# Side-chain swaps in a minibinder against a YbjN domain protein

The target was a YbjN domain-containing protein from Methanocorpusculum sp., possibly just one domain of it.

Target sequence: MTETDMERIITTIRRYFDRKLKYEHRFDEKNQVIYFSVNPPICELHFTGTMLTVTGEIIPAMGADEKNIREAALYLAHLNNYLKYGNLTINGEGCVAIVVHQNCRGMQDIPEEIIEDICQFMQATFFQFSGSIHDIILGFSDASAEIAQLKERENGQQE

Starting binder, 85 residues: MEEEQEEAKKYYKKYKKEYFNNNNYAKYYAAYLAFQMAKRGLDYETADEFIEMAENKDGENPFDVAKELRKEFKEALKEYRKAKR

Modelled complex:
């Protein structure tokens, strides 16, 4: 994969976003980063080598209580078992993100279906889990309680 | 002090429910920031200002709203801590 191939992929992604996203994306041409929103979450996209990395923000880096960071980490470790691709991450400040790494090695361009799938995954993951993650980070719940709720929902209980 | 944290918790719970029902990410984000402010010692009126700021930005790009609210939160917290010293 050449630098020209990467530039072509970025152009294809930007054209897709111009047609499909409700809100205008932003392009940092110097650093080759696309900032966009799938409303929700807010996201950024860039290449690291031949890997296209896309991140969606759930919890901003605002300094959470260490106890609550640990509980969120336990919950995220459990949630990652349910994800078909991508993963949830948390750092030492309590920043929680949805991350997708798309291998583009050997691609001359990117199919729009891949971009669509990433955007849908960002929205679905945010919608499904952000509330529980926020409750844990703020100390209103814990990993055990939220995991129990997931198991009840998985078993098809309706409320 | 505990009363202020309970007020911020009340704000968070109110706007979390409203956000999910109305898909208003800016209000949800602002309420989260207001709760974080209250836990750090900021008063209730400052939390109201952030909610009003989000309401005045209804319809704007969520990326821009979230970025601006995060910046304003950090500045307000810094100024508040300086005034308390």
């Amino acid at each position: 994969m050449t630098e020209t191939d990467m530039e072509r992929i970025i152009t294809t992604i930007r054209r897709y976003f111009d047609r499909k996203l409700k809100y205008e994306h932003r392009f940092d041409e110097k650093n080759q980063v696309i900032y966009f929103s799938v409303n929700p979450p807010i996201c950024e996209l860039h290449f690291t080598g031949t890997m296209l990395t896309v991140t969606g923000e759930i919890i901003p880096a605002m300094g959470a209580d260490e106890k609550n960071i640990r509980e969120a980490a336990l919950y995220l470790a459990h949630l990652n078992n349910y994800l078909k691709y991508g993963n949830l991450t948390i750092n030492g400040e309590g920043c929680v993100a949805i991350v997708v790494h798309q291998n583009c090695r050997g691609m001359q361009d990117i199919p729009e279906e891949i971009i669509e799938d990433i955007c849908q995954f960002m929205q679905a993951t945010f919608f499904q889990f952000s509330g529980s993650i926020h409750d844990i980070i703020l100390g209103f719940s814990d990993a055990s309680a939220e995991i129990a709720q997931l198991k009840e929902r998985e078993n098809g209980q309706q409320e | 002090m505990e009363e202020e944290q309970e007020e911020a918790k009340k704000y968070y719970k109110k706007y979390k429910k409203e956000y999910f029902n109305n898909n208003n990410y800016a209000k949800y984000y602002a309420a989260y920031l207001a709760f974080q402010m209250a836990k750090r010692g900021l008063d209730y009126e400052t939390a109201d200002e952030f909610i009003e700021m989000a309401e005045n930005k209804d319809g704007e790009n969520p990326f821009d709203v979230a970025k601006e609210l995060r910046k304003e939160f950090k500045e307000a917290l810094k100024e508040y801590r300086k005034a308390k010293r």

The site on the target took in a helical face from Phe126 to Leu138, nearby Phe140, a strand and loop from Glu57 to Ala64, and a patch around Tyr23 and Arg26. All structures here were modeled, and every binding outcome was a prediction rather than a measurement. Each mutant was made from the best design so far and compared with it.

## 1. Tyr32Trp/Glu60Lys

Basically, Tyr32Trp/Glu60Lys pushed predicted binding sharply downward. In the binder's second helix, Tyr32 had rested against target Pro60, His134 and Leu138, while the loop residue Glu60 only grazed target Tyr23. The mutant could not be placed reliably on the target. Tryptophan may have been too bulky, but the charge reversal could also have mattered. The starting design stayed.

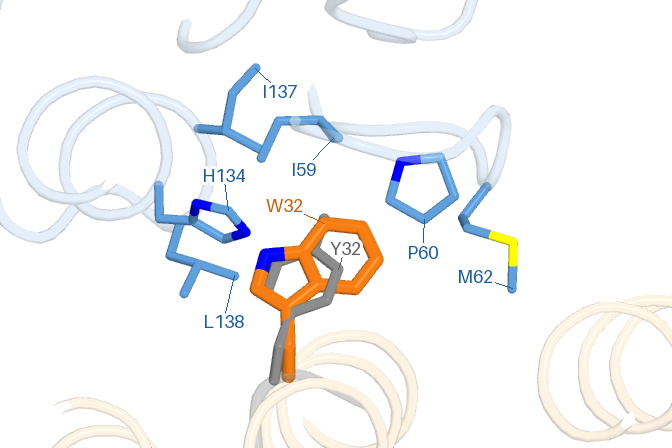
Tyr32Trp near target Pro60, His134 and Leu138, with the old side chain gray, the new one orange and target residues blue. These views use one predicted model apiece and draw its polar contacts as dashes; only those that persist from model to model count as bonds in the text.

## 2. Tyr32Ile/Gln36Leu

What Tyr32Ile/Gln36Leu produced in the model was tighter binding. Binder Ile32 kept target His134 and Leu138 and traded Pro60 for Ile59, and Leu36 lay against target Leu138 as the glutamine had. Elsewhere, binder Tyr29 gained a hydrogen bond to target Glu57, and binder Tyr12 added contacts with target His134 and Asp135. Aliphatic side chains plausibly suited this greasy patch, though neither swap was tested alone. This became the best design so far.

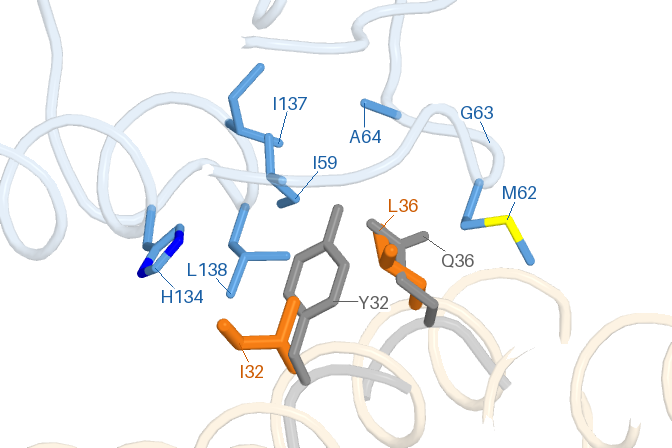
Tyr32Ile/Gln36Leu beside target Ile59, His134 and Leu138.

## 3. Asn23Glu/Ile32Val

According to the structural model, Asn23Glu/Ile32Val decreased binding. Valine, a carbon shorter than isoleucine, still reached target Ile59 and His134 but lost Leu138. In a binder loop, Glu23 gave up the asparagine's faint touch on target Asn39. An underfilled hydrophobic patch seemed the likelier cause, and both swaps were dropped.

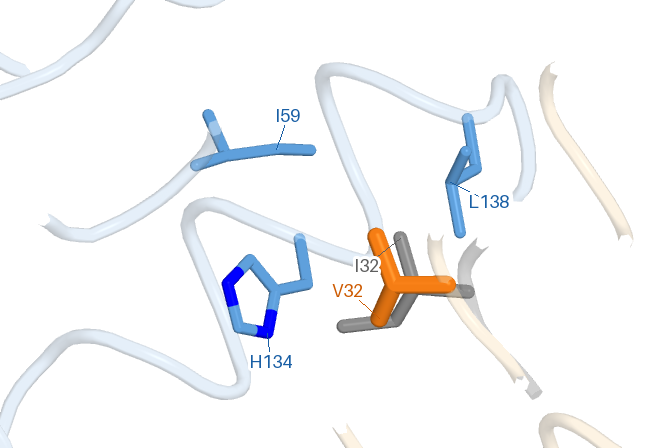
Ile32Val with target Ile59, His134 and Leu138.

## 4. Lys74Leu

Swapped into the best design so far, Lys74Leu hardly altered predicted binding. Both side chains leaned on target Met62 from the binder's fourth helix, so the lysine's hydrocarbon stem apparently did the job already. Lys74 stayed.

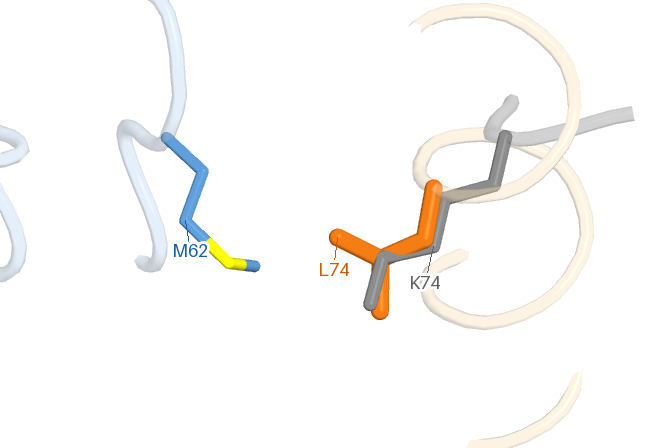
Lys74Leu next to target Met62.

## 5. Arg70Lys/Phe73Tyr

According to the prediction, Arg70Lys/Phe73Tyr made the binder better at holding the target. Like the arginine, Lys70 formed a salt bridge with target Glu57 and touched Pro60. Tyr73 kept the ring against target Met62 and added a hydrogen bond to its backbone, while binder Tyr29 picked up packing against target Glu57. The new hydroxyl was a plausible source of the gain, but it was not isolated. Both swaps were carried forward.

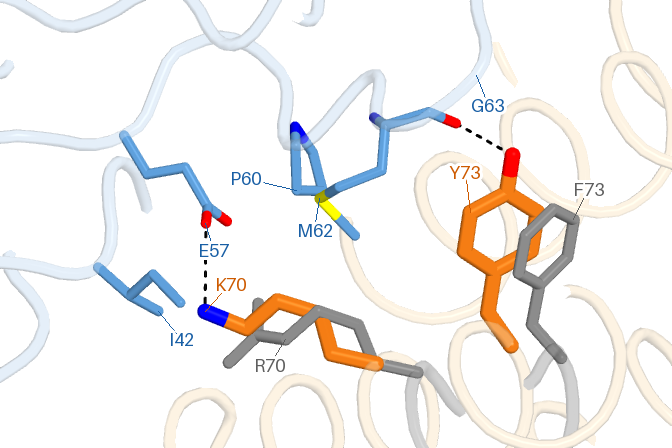
Arg70Lys/Phe73Tyr with target Glu57, Pro60 and Met62.

## 6. Phe20Asn/Tyr29Phe

The computed verdict on Phe20Asn/Tyr29Phe was essentially unchanged binding. In the binder's first helix, Asn20 lost the phenylalanine's packing on target Phe127 and Gly131. Phe29, lacking a hydroxyl, let go of target Glu57 but kept Pro60. New contacts from binder Leu33 to target Met62 and from binder Pro62 to target Asn39 may have compensated. Neither swap was kept.

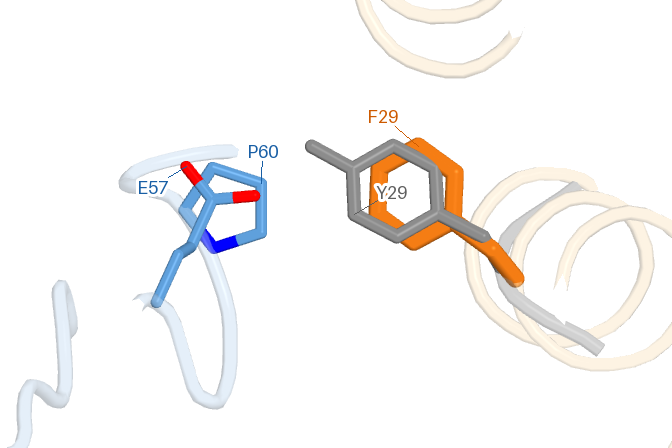
Tyr29Phe beside target Glu57 and Pro60.

## 7. Asn22Gly

Basically, Asn22Gly pushed predicted binding upward. Neither residue made lasting contact with the target, and binder Tyr29 even lost its packing against target Glu57, so the contacts did not explain the gain. Glycine tolerates unusual backbone angles and may have eased the loop between the binder's first two helices. This became the best design so far.

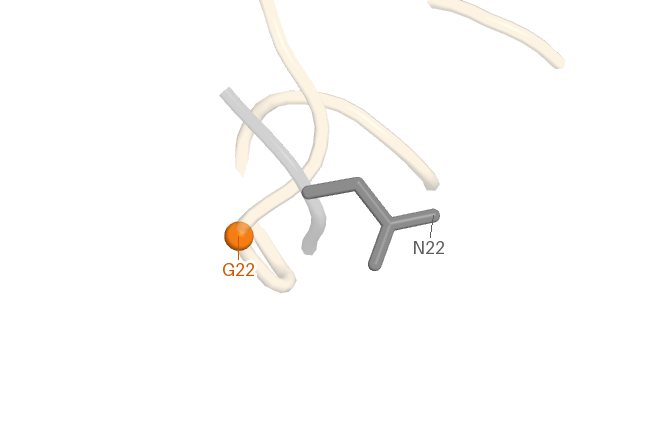
Asn22Gly, with no target residue close enough to be drawn.

## 8. Phe20Leu/Pro62Ile

What Phe20Leu/Pro62Ile produced was much weaker predicted binding. Leu20 lost target Phe127 and Gly131, and Ile62, early in the binder's fourth helix, shifted from target Tyr23 and Ser37 to Glu24. Binder Ile32 also slipped off target Leu138, and binder Asn61 lost its hydrogen bond to the backbone of target Glu24. Since Asn20 had shed the same contacts as Leu20 without net harm, I suspected the loss of proline's rigidity. Both swaps were dropped.

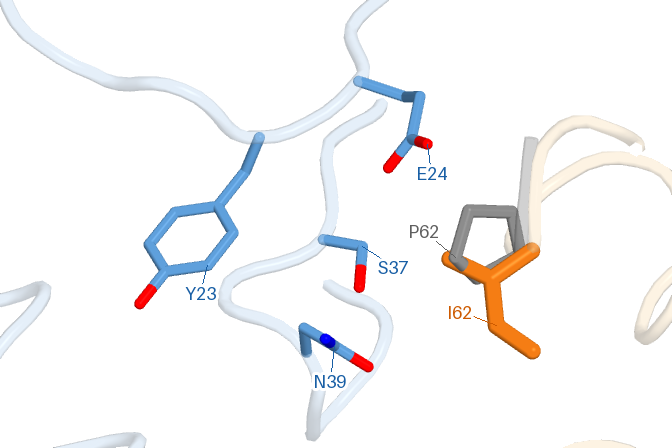
Pro62Ile among target Tyr23, Glu24 and Ser37.

## 9. Lys10Glu/Asn61Asp

According to the structural model, Lys10Glu/Asn61Asp greatly decreased binding. Binder position 10 made no steady contact either way. In the loop before the fourth helix, Asp61 lost the hydrogen bond to the backbone of target Glu24 and rested on target Tyr23 instead. Aspartate lacks asparagine's amide donor, and the added negative charge may have sat poorly near Glu24. A new salt bridge from binder Lys39 to target Asp65 did not save the pair, which was discarded.

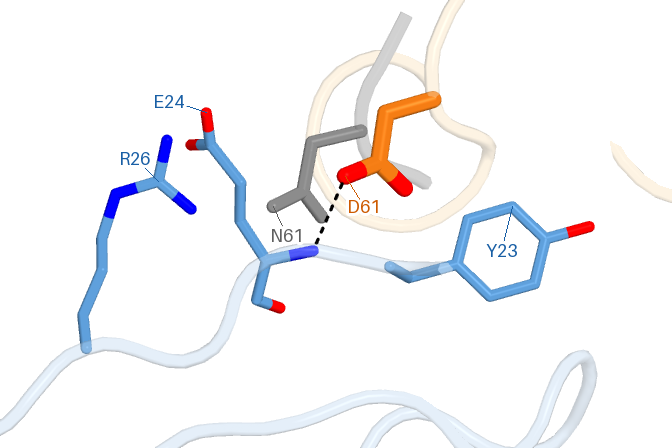
Asn61Asp near target Tyr23, Glu24 and Arg26.

## 10. Phe35Ile

Swapped into the best design so far, Phe35Ile left predicted binding about the same. Isoleucine covered target Leu138 and Phe140 as the ring had, and binder Lys39 settled against Leu138 too. This spot in the second helix seemed content with either hydrophobic shape. Phe35 stayed.

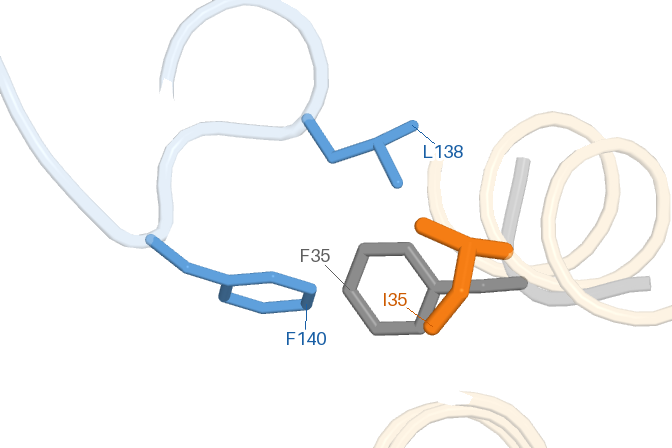
Phe35Ile against target Leu138 and Phe140.

## 11. Tyr29Lys/Asn61Asp

According to the prediction, Tyr29Lys/Asn61Asp made the binder worse at holding the target. Lys29 replaced the hydrogen bond to target Glu57 with a salt bridge and kept Pro60. Asp61 again lost the backbone of target Glu24, this time touching Tyr23 and pairing with Arg26. Binder Lys39 and Phe63 also gained contacts. Exposed salt bridges often return little once the cost of shedding water is paid, which may have applied here. Neither swap was kept.

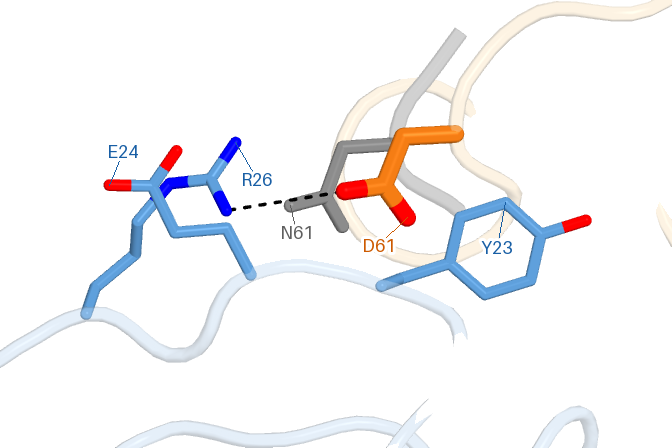
Asn61Asp with target Tyr23, Glu24 and Arg26.

## 12. Tyr29Lys/Lys74Arg

The computed verdict on Tyr29Lys/Lys74Arg was reduced binding. Lys29 again paired with target Glu57 but now lost Pro60, and Arg74 only brushed target Met62. Binder Lys39 reached target Asp65 once more, yet charge pairing apparently could not replace the lost nonpolar packing. Both swaps were dropped.

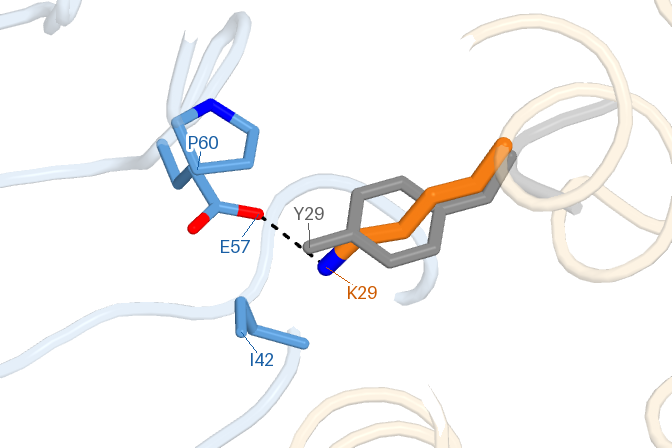
Tyr29Lys near target Glu57 and Pro60.

## 13. Phe20Leu/Tyr28Phe

Basically, Phe20Leu/Tyr28Phe pushed predicted binding far downward. Leu20 again left target Phe127 and Gly131. In the second helix, Phe28 still lay against target His134 but had no hydroxyl to bond with it, and binder Tyr12 lost its bond to the backbone of target Asp135. The missing hydrogen bonds could have been responsible, although both Leu20 mutants fared badly, so leucine remained a suspect. The pair was discarded.

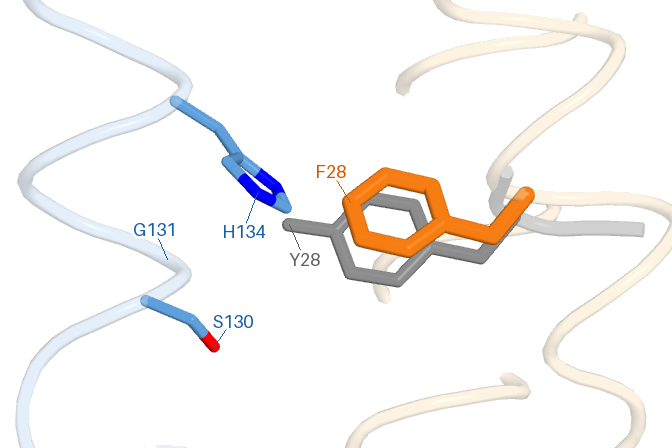
Tyr28Phe beside target Ser130, Gly131 and His134.

## 14. Tyr28His/Arg40His

What Tyr28His/Arg40His produced in the model was weaker binding. Binder His28 kept a hydrogen bond to target His134 but lost the packing, and binder His40 bonded to the backbone of target Gly63 as the arginine had. Together with the Phe28 result, this suggested that position 28 needed both tyrosine's ring and its hydroxyl, though neither test was a single swap. Tyr28 and Arg40 stayed.

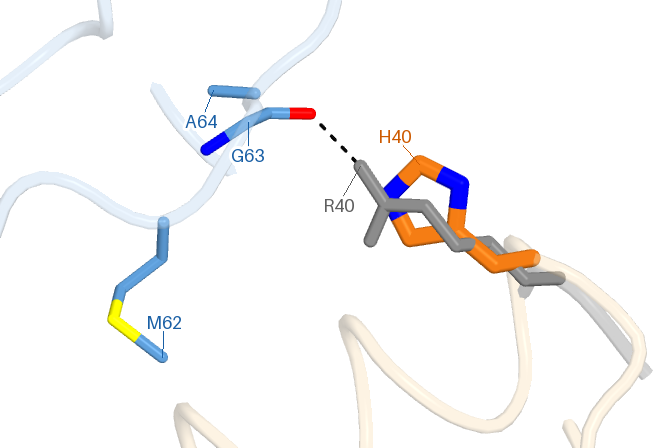
Arg40His by target Met62, Gly63 and Ala64.

## 15. Tyr29Arg/Pro62Ile

According to the structural model, Tyr29Arg/Pro62Ile decreased binding severely. Binder Tyr29 had held target Glu57 and Pro60, and binder Pro62 had sat on target Tyr23 and Ser37. No dependable bound arrangement emerged, leaving no new contacts to read. A positive charge at 29 and isoleucine at 62 had each appeared in weaker mutants before, so either could have contributed. Both were dropped.

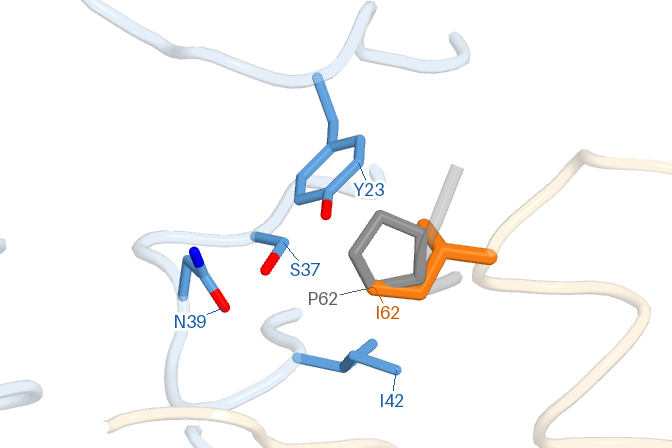
Pro62Ile near target Tyr23, Ser37 and Asn39.

## 16. Glu18Ala

Swapped into the best design so far, Glu18Ala made no real difference to predicted binding. Neither side chain engaged the target from this spot in the first helix, and alanine presumably suited the helix well enough. Glu18 stayed.

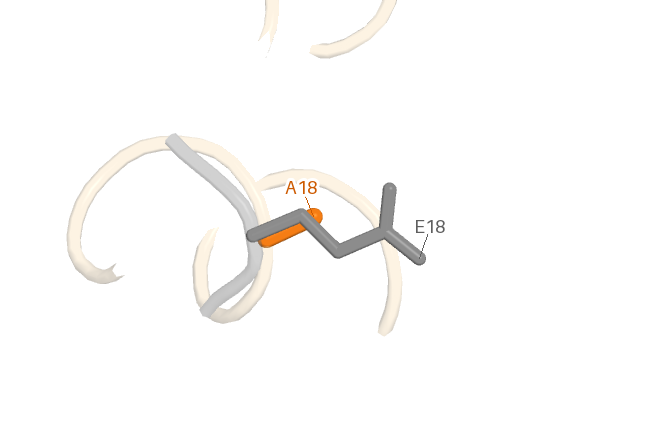
Glu18Ala, with no target residue near enough to show.

## 17. Lys39Gln

According to the prediction, Lys39Gln made the binder no better or worse at holding the target. Binder Lys39 had only skimmed target Asn68 and Leu138, whereas the glutamine hydrogen-bonded to the Leu138 backbone. A bond at the rim probably gained little over bonding to water. The swap was not kept.

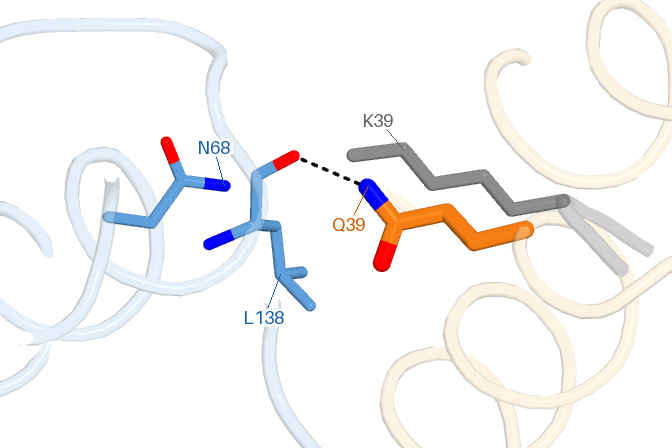
Lys39Gln with target Asn68 and Leu138.

## What this target wants from a binder

The overall best was mutant 7, carrying Asn22Gly/Tyr32Ile/Gln36Leu/Arg70Lys/Phe73Tyr. It was predicted to bind far better than the start, with a confidently modeled interface.

Final sequence: MEEEQEEAKKYYKKYKKEYFNGNNYAKYYAAILAFLMAKRGLDYETADEFIEMAENKDGENPFDVAKELKKEYKEALKEYRKAKR

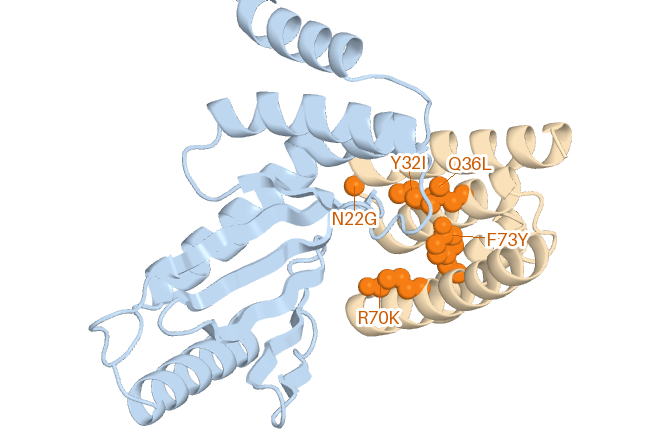
The whole final complex, with the target pale blue, the binder pale orange and the side chains that differ from the start as orange spheres.

The predictions favored a hydrophobic center around target Ile59, Leu138 and Phe140, covered by binder Ile32, Leu36 and either phenylalanine or isoleucine at 35. Binder Tyr12 and Lys16, never varied, held target Asp135 alongside.

Around that center, they favored side chains that both packed and made a polar contact: binder Tyr28 at target His134, Tyr29 and Lys70 at target Glu57 and Pro60, and Tyr73 at target Met62. They also favored keeping binder Asn61 and Pro62 by target Tyr23 and Glu24, and placing glycine at binder position 22, the only gain traced to a single swap.

Predicted binding fell in mutants with tryptophan or valine at binder position 32, a positive charge at 29, phenylalanine or histidine at 28, leucine at 20, aspartate at 61 or isoleucine at 62. All of these came in pairs, so individual blame remained uncertain. The predictions gave no reason to trade packing or a backbone hydrogen bond for extra salt bridges.